# Side-chain preferences at the interface of a minibinder and a bacterial A/B barrel protein

The starting design was a 94-residue minibinder that laid a five-stranded sheet against the helices and an adjoining loop of its target, a bacterial stress-response A/B barrel domain-containing protein.

Target sequence: MISHMVLLKCRNDVPEQQLTAMFDALAALVNKIPGLESYCGGENNSPEGIARGYTHAFYMQFADAQSRDNYLPHPDHEVVKKLIAAVLEDCNEPVLVIDF

Starting binder sequence: GYSDEELEEMVEELVELAKEVVFEELGEEVDEDSLEVEYTYSKAKKRHRLFVYFNFEDEDGDPVKVYIDYDPDEDEVIYLLIISKNYLGLFYER

The two are predicted to dock like this:
């Protein structure tokens, strides 16, 4: 089982429906990508004040490393990468990824 | 920015676009009563944004979501996104 955790620095002027479109597309991948077993995502609501500019996140579980590896070049993943790119802040390291 | 009348005309055109693409790709009819619109100015992009959204059920009762991101300043559809049970399609991308 592979946990795929992604943190995003999204611009504060992104229309709400644009962010919803991105998260809806990500959620839809569960029914389309073999070995992708679960998804959740949303706005960072931590009150601790140590978010370091990361405004949103999503989390996926894959059945195994092969399934995660097959996801990375998948055409539907390429679609969602474009949606993510469109909302990101123009800064260094707007995306942080940890797999475990 | 744009007047209410100008925005209404743009939205009408985007609704027709959504109907054409959704019918072509899925054979489904867009539920126009599900229309939601968001009009904003993006400081980061220095342009206006008109965002059109539909959320309805297909003939089988499964959800279909359609998003259009439109740039009225350039008169350009940035993208049209269709999400359904068995389909994920992105059109016009920039």
């Amino acid at each position: 089982m592979i946990s795929h955790m992604v943190l995003l620095k999204c611009r504060n002027d992104v229309p709400e429906q644009q962010l919803t479109a991105m998260f809806d597309a990500l959620a839809a991948l569960v029914n389309k990508i073999p070995g992708l077993e679960s998804y959740c995502g949303g706005e960072n609501n931590s009150p601790e004040g140590i978010a370091r500019g990361y405004t949103h996140a999503f989390y996926m579980q894959f059945a195994d490393a092969q399934s995660r590896d097959n996801y990375l070049p998948h055409p539907d993943h390429e679609v969602v990468k474009k949606l993510i790119a469109a909302v990101l802040e123009d800064c260094n390291e707007p995306v942080l990824v940890i797999d475990f | 920015g744009y007047s209410d009348e100008e925005l209404e005309e743009m939205v009408e055109e985007l609704v027709e676009l959504a109907k054409e693409v959704v019918f072509e790709e899925l054979g489904e009819e867009v539920d126009e009563d599900s229309l939601e619109v968001e009009y904003t100015y993006s400081k980061a992009k220095k342009r206006h944004r008109l965002f059109v959204y539909f959320n309805f059920e297909d003939e089988d009762g499964d959800p279909v979501k359609v998003y259009i991101d439109y740039d009225p300043d350039e008169d350009e559809v940035i993208y049209l996104l269709i999400i359904s049970k068995n389909y994920l399609g992105l059109f016009y991308e920039r």

The binder's first two strands and their connecting loop met the target between Arg11 and Gln18. Its third strand placed Lys65 and Tyr67 against target Asp24, while the fourth and fifth strands covered a largely nonpolar surface that included target Ala21, Ala25, Val79 and Leu83, bordered by Lys32 and Lys82.

All structures, and all verdicts on whether binding rose, fell or held, came from computation rather than experiment. Each design introduced one substitution into the incumbent, the best design up to that point.

## The fourth and fifth strands and neighbouring loops

Leu81→Phe, in the binder's fourth strand, was predicted to be strongly deleterious. Leucine had rested against target Ala21 and Leu83. The ring kept Leu83 but met Ala25 and Val79 in place of Ala21, and binder Tyr67 lost touch with target Thr20. The larger side chain may have altered how the sheet sat on the helices.

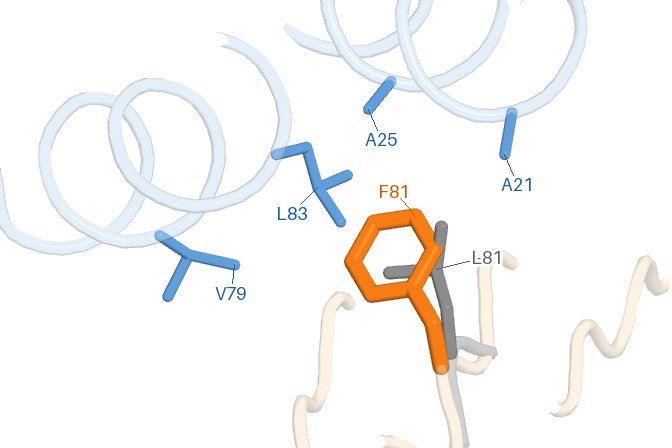
Leu81→Phe beside target Ala21, Ala25, Val79 and Leu83, with the old side chain in gray, the new in orange and target residues in blue. Dashes in these pictures mark polar contacts in a single prediction; some don't hold up in repeat predictions, and the text doesn't count them.

Glu93→Gln left predicted binding essentially unchanged and was not retained. This loop glutamate had formed a salt bridge with target Lys82, and glutamine lay against the same lysine and hydrogen-bonded to it. Binder Thr40 and Ala44 also gained contact with target Pro15 and Arg11, respectively. A neutral polar partner for Lys82 appeared sufficient.

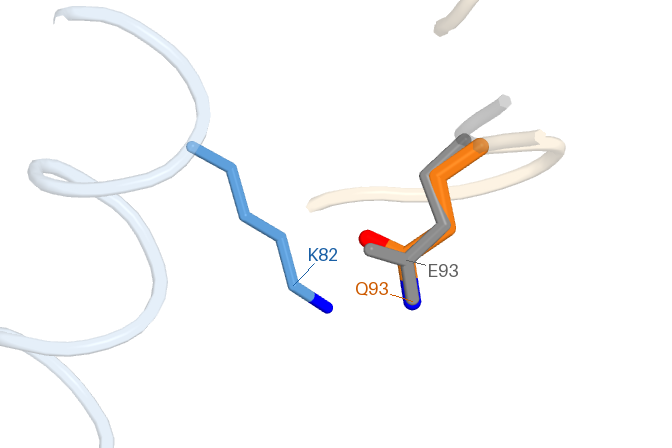
Glu93→Gln in the binder, with target Lys82.

In the fifth strand, Leu90→Tyr was predicted to be neutral, so leucine stayed. Both side chains lay against target Val79 and Lys82, although binder Glu93 no longer nestled against that lysine. The position evidently had room for a ring but drew no net benefit from it.

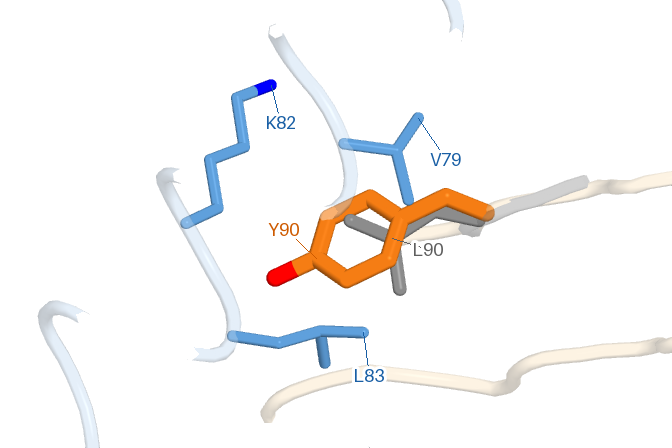
Leu90→Tyr near target Val79, Lys82 and Leu83.

The design carrying Leu81→Trp was predicted to bind much more weakly. It could not be placed reliably on the target, so its contacts could not be compared with those of leucine. As with phenylalanine, the ring was plausibly too bulky for the space by target Ala21 and Leu83.

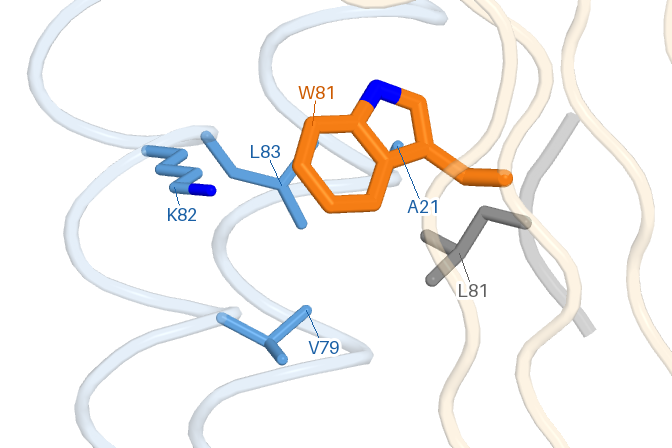
Leu81→Trp with target Ala21, Val79, Lys82 and Leu83.

Lys85→Tyr made no appreciable difference to predicted binding and was set aside. This loop residue hydrogen-bonded to target Lys32 through its backbone, an interaction that survived the exchange of side chains. Tyrosine additionally leaned on target Asn31, to no evident advantage.

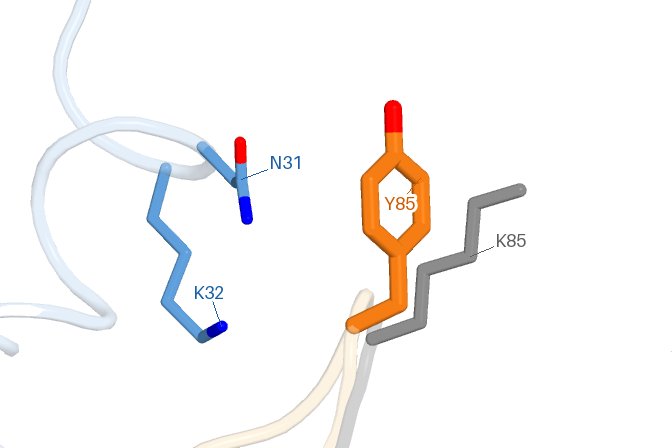
Lys85→Tyr beside target Asn31 and Lys32.

## The face of the sheet and the loop at its edge

Val52→Gln, in the second strand, was predicted to be neutral and did not displace the incumbent. Valine had only grazed target Gln17, and glutamine did no more, despite its greater length and capacity for hydrogen bonding.

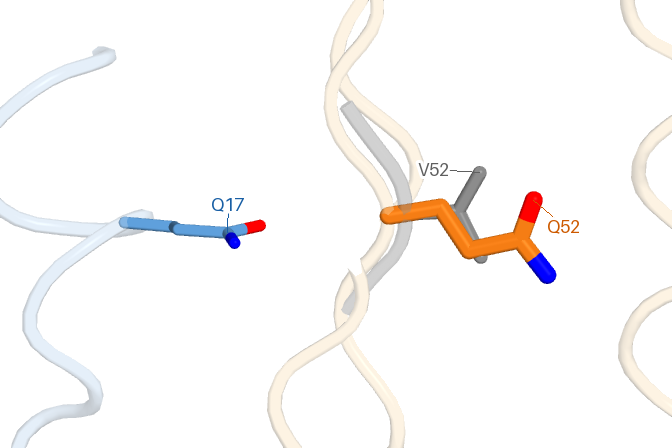
Val52→Gln in the binder, with target Gln17.

With Leu88→Ile, the binder was predicted to bind more weakly. This fifth-strand residue still met target Lys32 and Asp76 but exchanged Val79 for Ala25. Binder Leu81 also parted from target Leu83, and binder Leu90 from target Lys82. Because the two side chains are isomers, shape was the likely cause: isoleucine branches closer to the backbone and may have fitted the helix bearing Val79 less well.

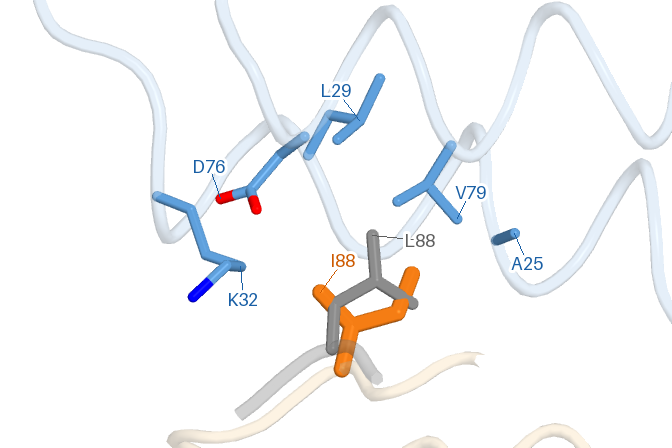
Leu88→Ile among target Ala25, Leu29, Lys32, Asp76 and Val79.

Predicted binding held steady after Ala44→Leu, which was not kept. The backbone of this loop residue retained its hydrogen bond to target Asp13, and leucine added contact with the same aspartate. A hydrocarbon side chain probably had little to offer so polar a partner.

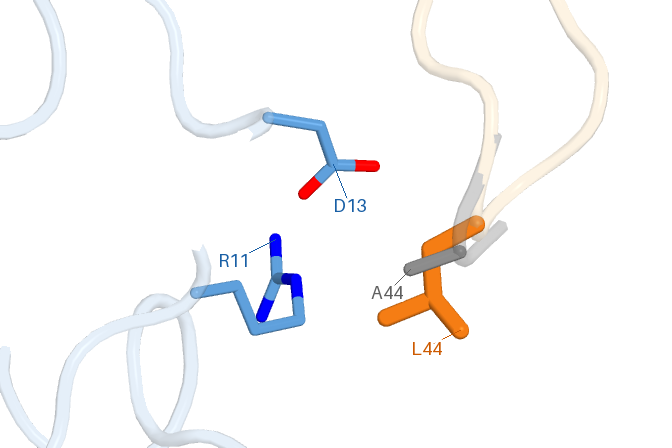
Ala44→Leu beside target Arg11 and Asp13.

Leu81→Met was predicted to be deleterious, though less so than the aromatic substitutions. Methionine preserved the contacts with target Ala21 and Leu83 and added Ala25. However, binder Leu88 lost target Val79, and binder Leu90 and Glu93 ceased to rest against target Lys82. Together, the substitutions at position 81 suggested that side chains longer or bulkier than leucine disturbed the surrounding fit.

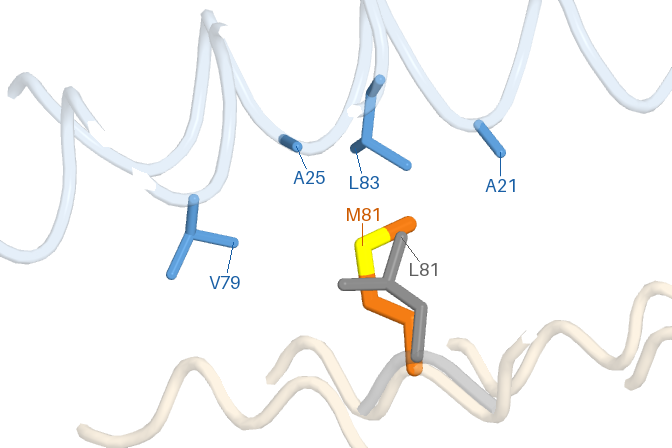
Leu81→Met among target Ala21, Ala25, Val79 and Leu83.

In the third strand, Tyr67→Ile gave a design predicted to bind more weakly. Tyrosine had covered target Thr20 and Ala21 and hydrogen-bonded to Asp24, whereas isoleucine, shorter and lacking a hydroxyl, reached only Ala21. Binder Leu88 also lost target Lys32. A new hydrogen bond from binder Glu36 to target Gln17 apparently did not compensate.

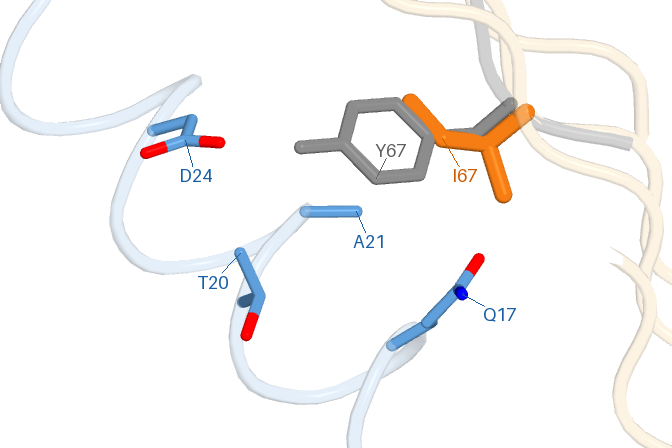
Tyr67→Ile with target Gln17, Thr20, Ala21 and Asp24.

## The first two strands and their connecting loop

Glu36→Arg was predicted to be neutral, leaving the starting design as the incumbent. The first-strand glutamate had made only glancing contact with target Gln17, and arginine found no lasting partner. Elsewhere, binder Thr40 gained target Pro15, while binder Glu93 lost its contact and salt bridge with target Lys82, again suggesting that this bridge was dispensable.

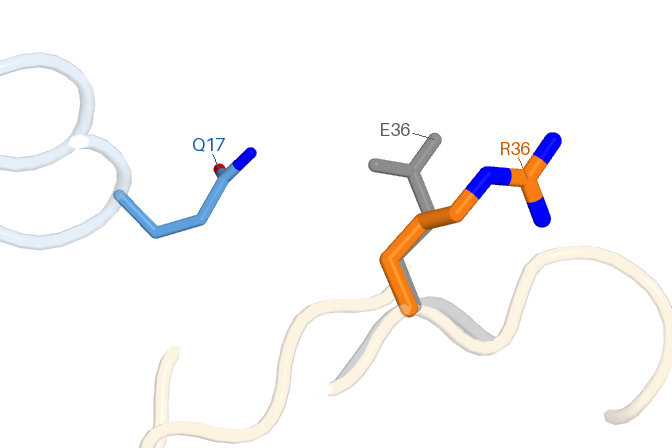
Glu36→Arg in the binder, with target Gln17.

The design carrying Phe51→Leu was predicted to bind much more tightly and became the incumbent. Leucine, on the second strand, kept the contacts with target Gln17 and Gln18 and added Pro15. On the adjacent strand, Thr40 also met Pro15 and the backbone of Glu36 hydrogen-bonded to Gln17, although binder Tyr79 left target Leu83. The smaller side chain may have let this edge of the sheet settle against the start of the target helix.

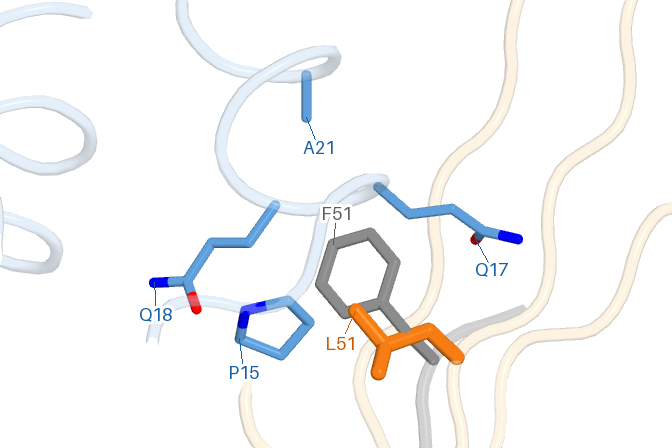
Phe51→Leu beside target Pro15, Gln17, Gln18 and Ala21.

Introduced alongside Leu51, Lys45→Leu was predicted to be deleterious. It removed a positive charge near target Arg11, which might have seemed helpful, and neither side chain did more than brush Arg11 and Asp13. Yet the hydrogen bond from the binder's Glu36 backbone to target Gln17 disappeared, as did that from binder Glu38 to the backbone of target Glu16. The local contacts did not explain the result, and the effect may have been indirect.

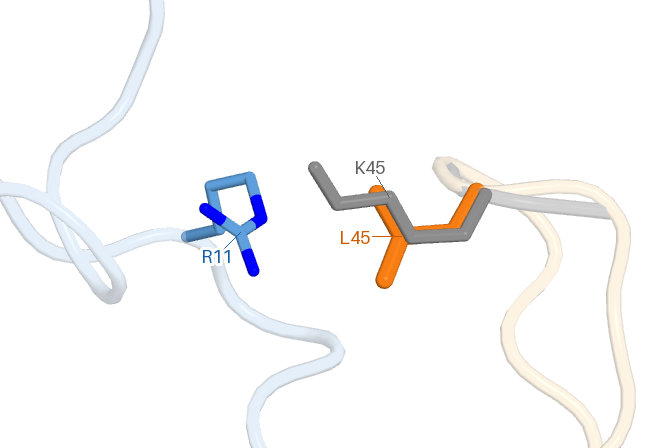
Lys45→Leu in the binder, with target Arg11.

Glu36→Asn was predicted to weaken binding greatly and was discarded. The backbone hydrogen bond to target Gln17 vanished, and asparagine formed no persistent contact. Binder Glu38 lost target Pro15 and its hydrogen bonds to the backbone of Glu16 and Gln17, while binder Tyr53 came against Gln17. Loosening of the first strand probably accounted for the cost. Arginine had been tolerated here, but in the Phe51 design, where position 36 was scarcely engaged and Glu38 kept its hold.

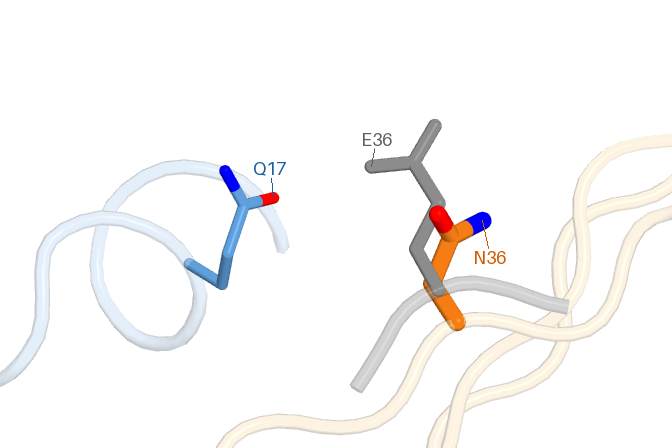
Glu36→Asn beside target Gln17.

Ala44→Ser was predicted to be beneficial and joined Leu51 in the incumbent. Serine retained the backbone hydrogen bond to target Asp13 and added side-chain hydrogen bonds to Arg11 and Asp13. A hydroxyl can both donate and accept such bonds, which probably suited this charged pair better than either alanine or leucine did.

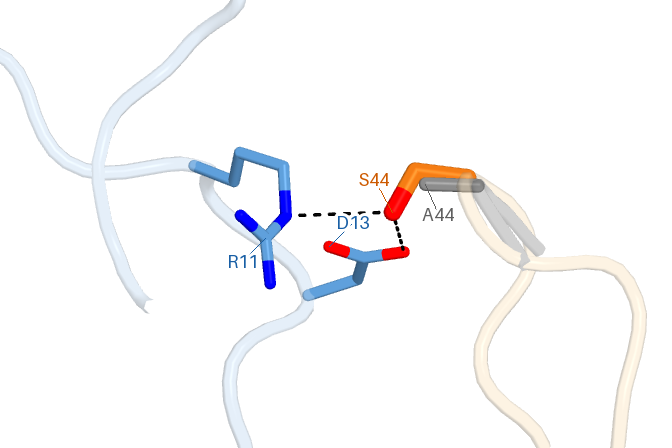
Ala44→Ser with target Arg11 and Asp13.

With Ser44 in place, the reversion Leu51→Phe was predicted to be strongly deleterious, and leucine was kept. Both side chains touched target Pro15, Gln17 and Gln18, so reaching Pro15 could not by itself explain the preference. Binder Tyr79 regained target Leu83, and the Glu36 backbone lost its hydrogen bond to target Gln17. This reversal of the earlier changes supported the inference that position 51 governed how the sheet was seated.

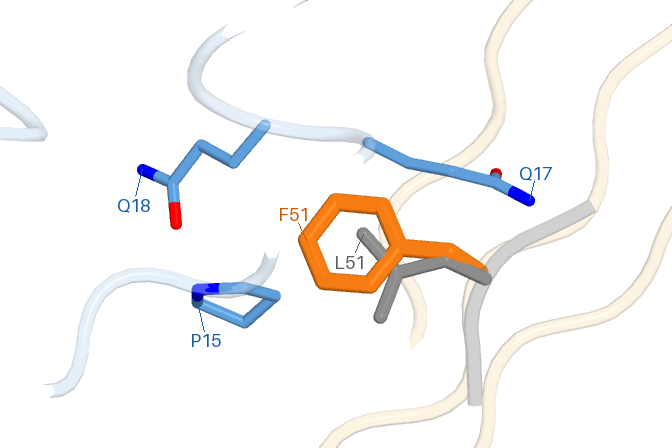
Leu51→Phe beside target Pro15, Gln17 and Gln18.

## The interface as a whole

The best design carried Ala44→Ser/Phe51→Leu and was predicted to bind much more tightly than the starting design, with a confidently modelled interface.

Final binder sequence: GYSDEELEEMVEELVELAKEVVFEELGEEVDEDSLEVEYTYSKSKKRHRLLVYFNFEDEDGDPVKVYIDYDPDEDEVIYLLIISKNYLGLFYER

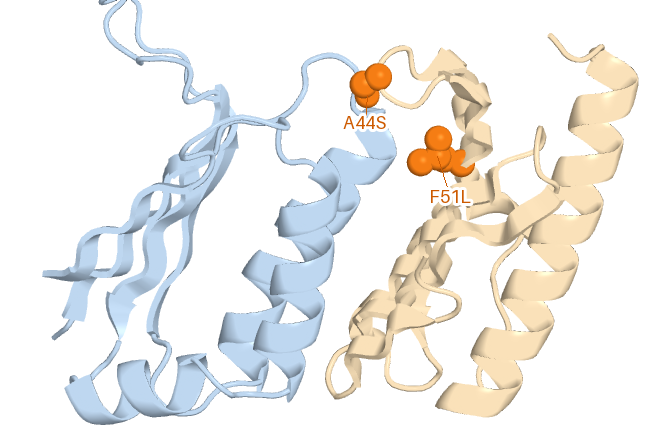
The final complex, with the target in pale blue, the binder in pale orange and the side chains of Ser44 and Leu51 as orange spheres.

Opposite the target's loop and the start of the following helix, the predictions favored leucine over phenylalanine at binder position 51 and a small hydroxyl side chain at 44, facing target Arg11 and Asp13. They also favored keeping binder Glu36 and Lys45, whose replacement in the Leu51 design disrupted first-strand hydrogen bonds. Binder Glu38 appeared to anchor that strand, although it was never itself substituted.

Across the helices, the predictions favored tyrosine at binder position 67, able to cover target Thr20 and Ala21 while bonding to Asp24, and leucines at 81 and 88 against the largely nonpolar surface. Binder positions 52, 85, 90 and 93 each tolerated the one alternative tried. The changes to avoid, on this computed evidence, were rings at 51 or 81, methionine at 81, isoleucine at 67 or 88, and substitutions that loosened the first strand from target Glu16 and Gln17.